# Editing a minibinder against a pyruvate kinase C-terminal domain

An exposed β-strand offers backbone hydrogen bonds, but so does the water around it. A binder has to pair with that strand while also fitting the greasy and charged side chains on either side. That was the problem at this site on a pyruvate kinase C-terminal domain-containing protein from Pseudomonadota. All the structures and binding effects described here were predicted by computer, not measured.

Target sequence: MSAAAIITYTTSGSTTLRASRGRPEVPILCLTESLVTARKLALAWGVQCVMAPDVINFSNMVGRACQIAKEFEYASPEQSVVITAGVPFGTPGTTNILRIAKID

Starting binder, 65 residues: NNPPRNRPSITLTKESKPGVMIKFTMSESGEEWTVWLLEKGRWRKLETVKASEVDEKILEYMKSL

Modelled complex:
């Protein structure tokens, strides 16, 4: 199975920077509510930053990530994306959710 | 007519505004950023801002979005 994009939920940017260092063959879409983090990560290799005030809503995390990936045209119906996050949100340095989701 | 895809960028979006995005793209020199609006499937350029003012402009557009 190959993913069309990697989507990272981050407040501090550490998860996204780790993904960027691996120089993946797919784009990294960084979802954050933090301007400071967005400004830092906009300069990182392979990263596209999205600021949204609603990205910390855990109950709709997967759905929101898929919607954004489609709107950016990084993923189309029937393609899959990898979604990573650390929960509870705002806890630095931890990645403890990894989800593969198919775009519909 | 479209934002460049290979430059540092920050995109603003809100769940209550599906299909609407505001994108800030850094110029080649890094001295300016261009602000773009996506609406009804089309991009249009809104303005160019100095790099020293981009943070303030990002917050301004996020508030208005």
């Amino acid at each position: 199975m190959s993913a069309a994009a990697i989507i990272t939920y981050t407040t501090s940017g550490s998860t996204t920077l780790r993904a960027s260092r691996g120089r993946p063959e797919v784009p990294i879409l960084c979802l954050t509510e933090s301007l400071v983090t967005a400004r830092k990560l906009a300069l990182a290799w392979g990263v596209q930053c999205v600021m949204a005030p609603d990205v910390i809503n855990f109950s709709n995390m997967v759905g929101r990530a898929c919607q954004i990936a489609k709107e950016f045209e990084y993923a189309s119906p029937e393609q899959s994306v990898v979604i990573t996050a650390g929960v509870p949100f705002g806890t630095p340095g931890t990645t403890n959710i990894l989800r593969i989701a198919k775009i519909d | 007519n479209n934002p460049p895809r290979n430059r540092p960028s920050i995109t603003l979006t809100k769940e209550s505004k599906p299909g609407v995005m505001i994108k800030f793209t850094m110029s080649e020199s890094g001295e300016e950023w261009t602000v773009w609006l996506l609406e009804k499937g089309r991009w249009r350029k809104l303005e160019t801002v100095k790099a020293s003012e981009v943070d303030e402009k990002i917050l301004e557009y996020m508030k208005s979005l």

In the starting model, the binder's first strand paired with the target's, with binder T11 and T13 making backbone hydrogen bonds to target C49 and M51. The binder's helix lay against target L35, R39, M51 and P53, while its second strand reached target E71 and F72. A script chose the edits, and each variant was compared with the reference, the best design up to that point.

## K23R

Replacing lysine with arginine on the binder's second strand ranked better. K23 had only grazed target Q48, whereas R23 packed on target F72, and the backbone of binder G19 gained a hydrogen bond to target E71. Arginine keeps the positive charge but ends in a flat group that can lie against an aromatic ring, which may have helped. This variant became the reference.

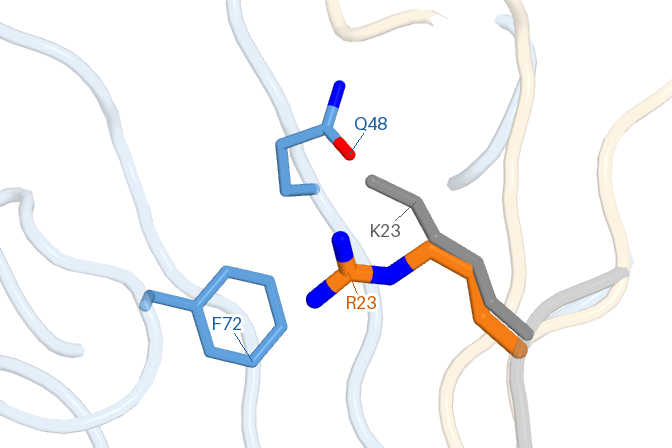
K23R near target Q48 and F72, with the old side chain in gray, the new one in orange and target residues in blue. Throughout, dashed lines are the polar contacts of just the one model drawn; the discussion ignores those that don't recur across predictions.

## E15K

This charge reversal, in the loop after the first strand, ranked about the same. Binder E15 had sat close to the like charge of target D54 and hydrogen-bonded to target N60. Lysine removed both features but kept the backbone bond to D54 and the packing on D54 and target R64. It may simply have traded one repulsion for another, since R64 is positive. The reference stood.

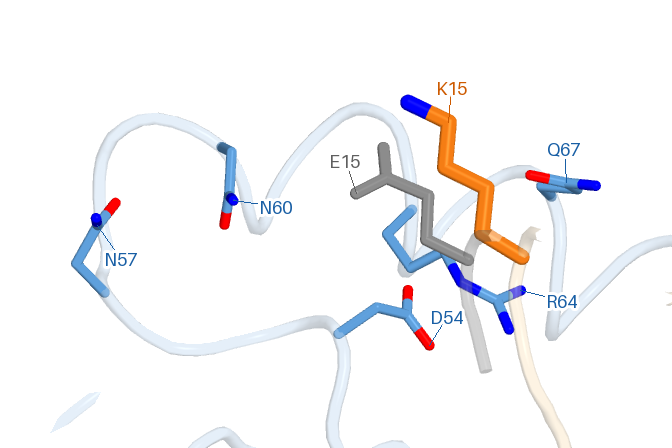
E15K with target D54, N57, N60, R64 and Q67.

## D55I

With isoleucine at this position in the binder's helix, the design ranked far worse and was dropped. D55 had packed on target L35 and formed a salt bridge with target R39. Isoleucine might suit a neighboring leucine, but it cannot pair with arginine's charge. The variant could not be placed on the target with confidence, so the lost salt bridge is only a likely explanation.

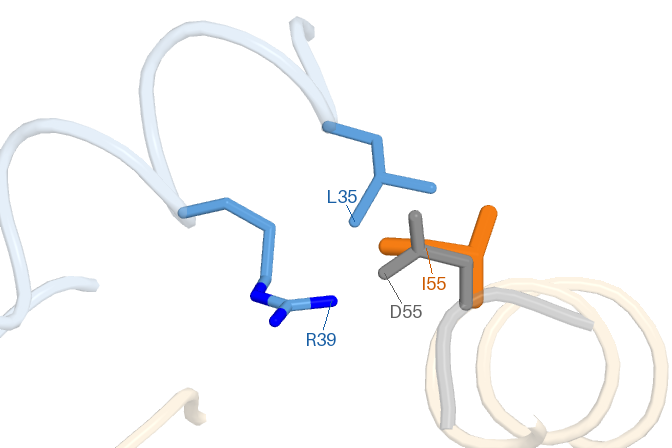
D55I, laid onto the earlier design's pose, with target L35 and R39.

## M21A

Trimming this second-strand methionine to alanine ranked better. M21 had packed on target E71 and F72, while A21 touched only F72. Elsewhere, binder S9 gained a backbone bond with target C49 and binder M26 packed on target L43, although binder R23 lost its packing on F72. The smaller side chain perhaps let the strands settle together more fully. The new reference carried K23R and M21A.

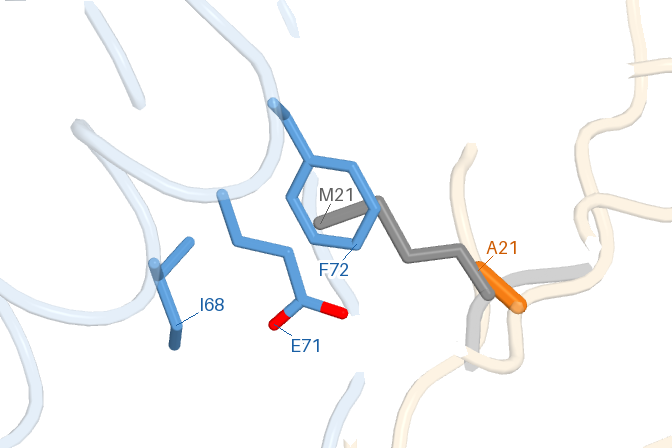
M21A beside target I68, E71 and F72.

## W36Y

Tyrosine in place of the third strand's tryptophan ranked worse, and W36 stayed. Neither residue made steady contact with the target, so the interface offered no explanation. The larger ring may have supported the binder's own fold.

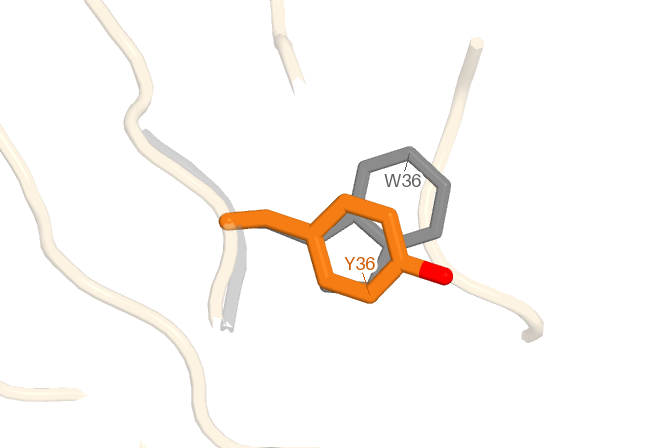
W36Y, with no target residue close enough to be drawn.

## A51E

Adding a glutamate to the binder's helix left the ranking essentially unchanged. Binder A51 had no steady target contact, and E51 formed a salt bridge with target R39. That arginine already had a partner in binder D55, and an exposed ion pair often gains little over leaving both charges in water. The edit was not kept.

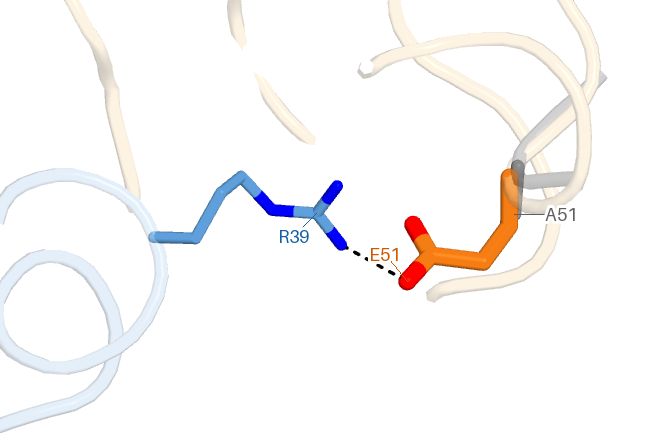
A51E and target R39.

## K14E

Reversing the charge just past the first strand ranked level with the reference, which stayed as it was. Both lysine and glutamate packed on target P53. Glutamate also brought a like charge near target D54, and binder M62 lost its packing on target M51, without evident cost. The contact with proline apparently did not depend on the charge at the side chain's tip.

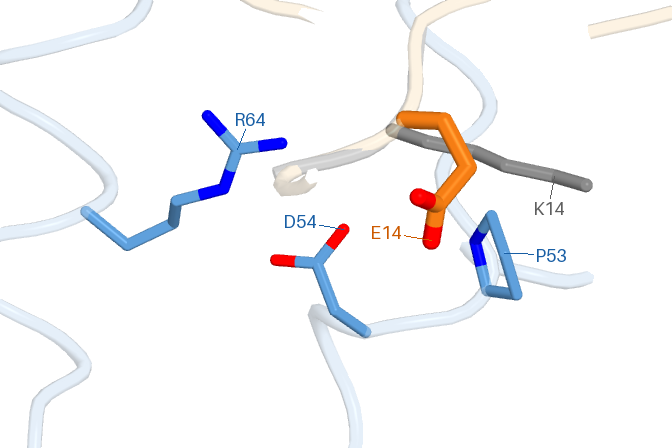
K14E with target P53, D54 and R64.

## E15Y

A tyrosine at binder position 15 ranked worse and was set aside. It kept the backbone bond to target D54 and the packing on target R64, but no longer packed on D54. Binder S16 gained a backbone bond to D54, while binder I58 lost contact with target M51. A rigid ring may fit this polar corner less easily than flexible glutamate or lysine.

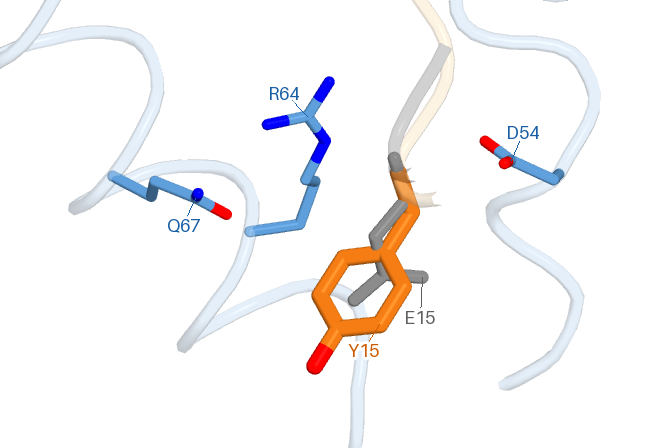
E15Y with target D54, R64 and Q67.

## E15W

Tryptophan at the same position also ranked worse, leaving E15 in place. It retained the backbone bond to target D54 and packed on target D54, N60 and R64. However, binder S9 lost its backbone bond with target C49, binder K14 came off target P53, and binder I58 came off target M51. That last loss had also accompanied the neutral E15K, so aromatic bulk seems the better explanation for both setbacks.

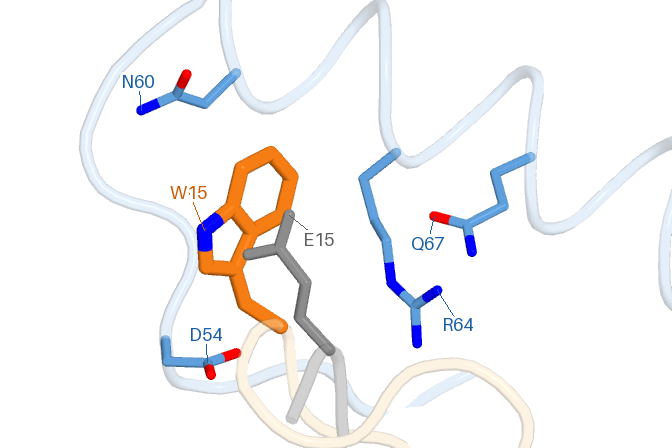
E15W with target D54, N60, R64 and Q67.

## R7M

The variant with methionine in the loop before the first strand ranked better. Binder R7 had hardly touched target Q48, whereas M7 hydrogen-bonded to it through the backbone. Because the new bond did not involve the side chain, the benefit was probably indirect, perhaps a more favorable loop conformation. R7M joined K23R and M21A in the reference.

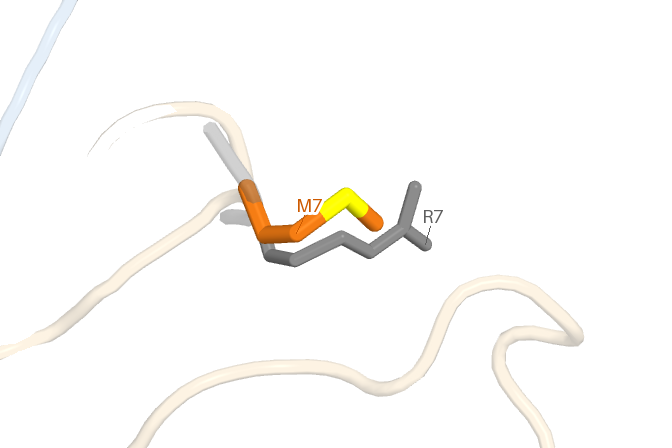
R7M, with no target residue near enough to appear.

## W43M

Exchanging the fourth strand's tryptophan for methionine ranked worse and was not adopted. Binder W43 had only brushed target F72, and M43 made no steady contact. Other contacts disappeared too: binder R5's hydrogen bond to the F72 backbone, binder T11's packing on target V50, and binder V54's packing on target R39. The ring may have braced the binder in a shape that supported them.

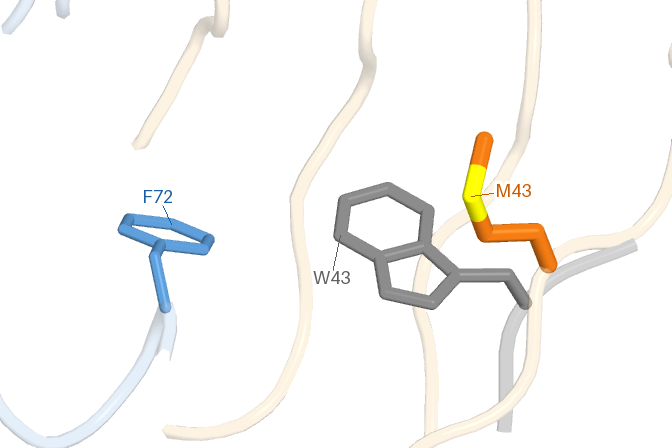
W43M near target F72.

## D55V

Valine at binder position 55 ranked far worse, so the aspartate remained. D55 had packed on target L35 and R39 as well as forming its salt bridge with R39. As with isoleucine, no reliable bound arrangement emerged. Both replacements remove the charge, and both branch at the β-carbon, which helices tend to disfavor. These variants could not separate the two effects.

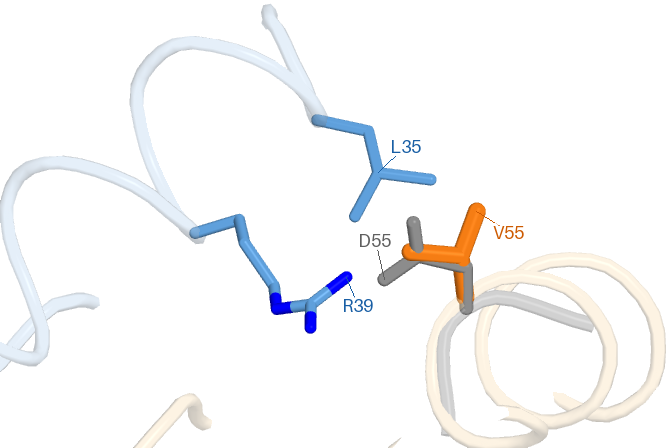
D55V with target L35 and R39.

## I58M

This swap within the binder's helix made no real difference to the ranking. I58 had packed on target L35 and M51, while M58 packed on L35 and target R39. Either hydrophobic side chain apparently covered the patch adequately, with one contact exchanged for another. The reference kept isoleucine.

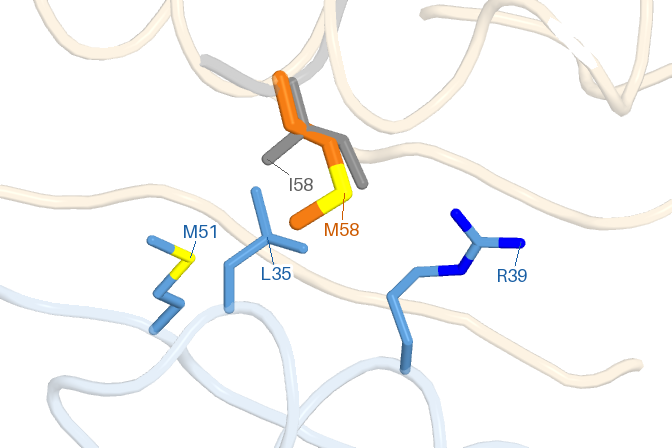
I58M among target L35, R39 and M51.

## T13F

Putting phenylalanine on the pairing strand ranked far worse, and the edit was discarded. Binder T13 had made a backbone bond with target M51 and packed on target F72. F13 kept both and reached target I68 and E71. The following loop rearranged: binder K14 and S16 gained contacts with target D54, and binder E15 gave up packing on D54 while forming a salt bridge with target R64. Binder I58 lost target M51. Despite the added contacts, the ring was probably too large for the space.

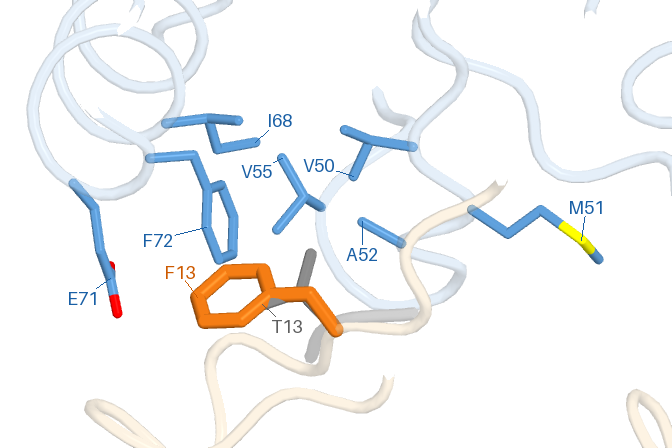
T13F with target V50, M51, A52, V55, I68, E71 and F72.

## R23I

Isoleucine at binder position 23 ranked far worse, so arginine stayed. In this reference, R23 only skimmed target F72 and Y74, whereas I23 packed on F72. Binder T13 shifted from F72 toward target A52 and R64, binder E15 lost its packing on target D54, and binder I58 lost target M51. Touching F72 therefore could not alone explain arginine's earlier advantage over lysine. Its long, charged, flat-ended side chain may have suited this edge for reasons the contacts did not reveal.

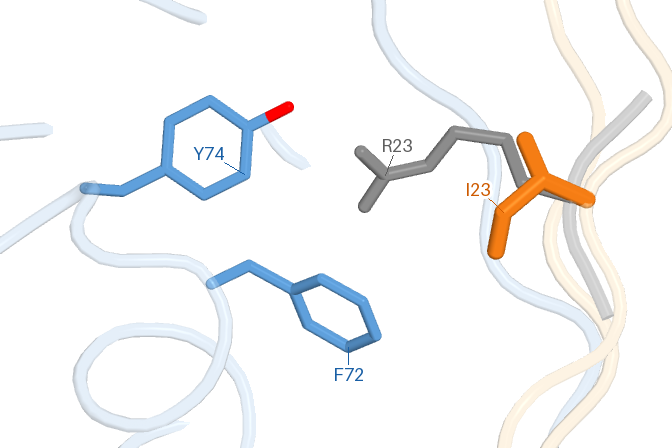
R23I beside target F72 and Y74.

## T11I

In the middle of the pairing strand, isoleucine ranked about the same as threonine and was not carried forward. It preserved the backbone bonds with target C49 and M51 and the packing on target V50 and F72, while binder R23 gained a hydrogen bond to target Y74. Both residues are β-branched and suit a strand, and threonine's hydroxyl appeared dispensable.

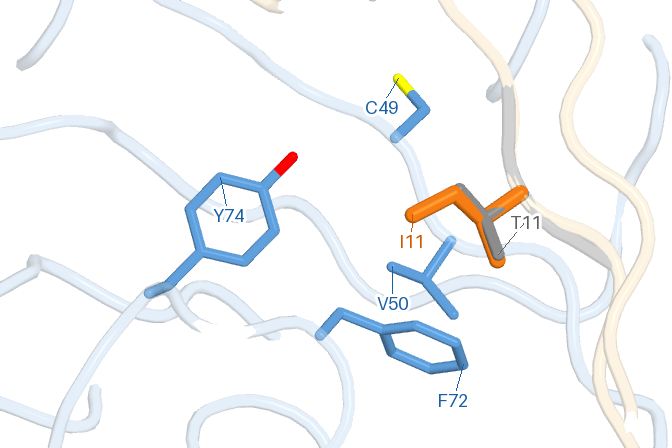
T11I with target C49, V50, F72 and Y74.

## L12F

Enlarging this first-strand leucine to phenylalanine ranked worse, and the leucine was retained. L12 had packed on target M51, and F12 added target P53. Meanwhile the binder's helix lost packing, with D55 coming off target L35, I58 off target M51, and M62 off target P53. The ring seemed to gain its contact by crowding the helix away.

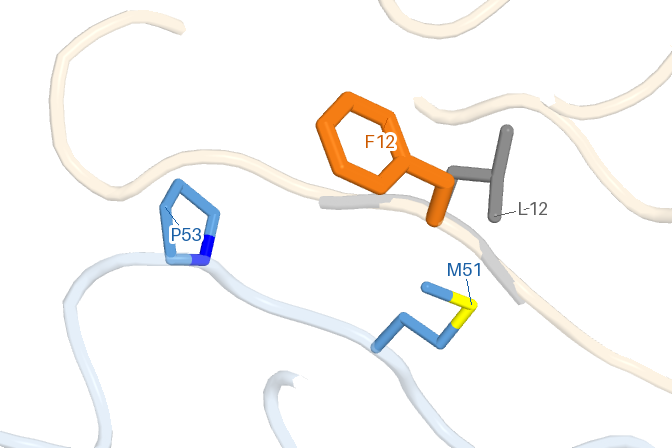
L12F against target M51 and P53.

## T11V

Valine at binder position 11 ranked far worse and was not kept. Like threonine and isoleucine, it made backbone bonds with target C49 and M51 and packed on target V50 and F72. Elsewhere, binder S9 lost its backbone bond with C49, binder T13 moved from F72 toward target A52 and R64, and binder R23 hydrogen-bonded to target Q48. The strand may have shifted, but the contacts did not explain why. Losing the hydroxyl cannot be the whole reason, since isoleucine lacks it too.

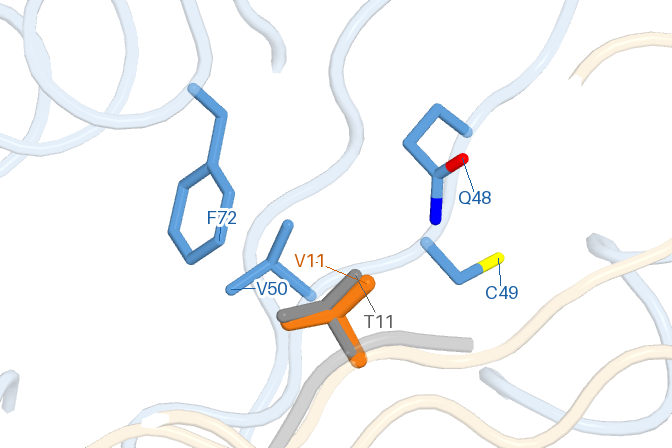
T11V with target Q48, C49, V50 and F72.

## The final design

The best design combined R7M, M21A and K23R. It ranked far better than the starting binder, and its interface was predicted with confidence.

Final sequence: NNPPRNMPSITLTKESKPGVAIRFTMSESGEEWTVWLLEKGRWRKLETVKASEVDEKILEYMKSL

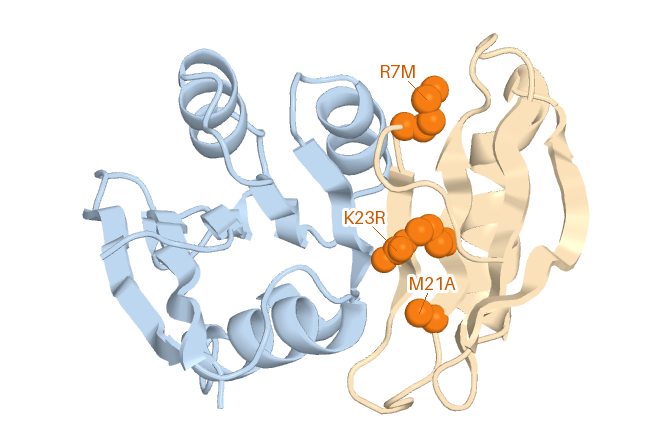
The final complex, with the target in pale blue, the binder in pale orange and the side chains that differ from the start as orange spheres.

## What this target wants from a binder

The predictions favor a binder built around strand pairing, with binder positions 9, 11 and 13 bonding to the backbone of target C49 and M51, and the backbone at position 7 reaching target Q48. Side chains along this strand need a close fit: threonine or isoleucine at 11, leucine at 12 and threonine at 13. Phenylalanine at 12 or 13 was disfavored, as was the seemingly conservative valine at 11.

On one flank, the models favor hydrophobic cover, with binder I10 against target A38, R39, A42 and M51, and binder I58, L59 and M62 across target L35, M51 and P53. Methionine also served at 58. Aspartate at binder position 55, paired with target R39, should be preserved rather than replaced with a branched hydrophobic residue. A further acid at binder position 51 brought no predicted gain.

On the other flank, around target F72, the predictions favor a small residue at binder position 21 and arginine at 23. Binder positions 14 and 15 tolerated either charge, but aromatic rings at 15 are best avoided. Binder W36 and W43 appear worth keeping despite having little or no target contact. Throughout, an added contact was a poor guide to predicted binding unless the surrounding strand and helix still fitted.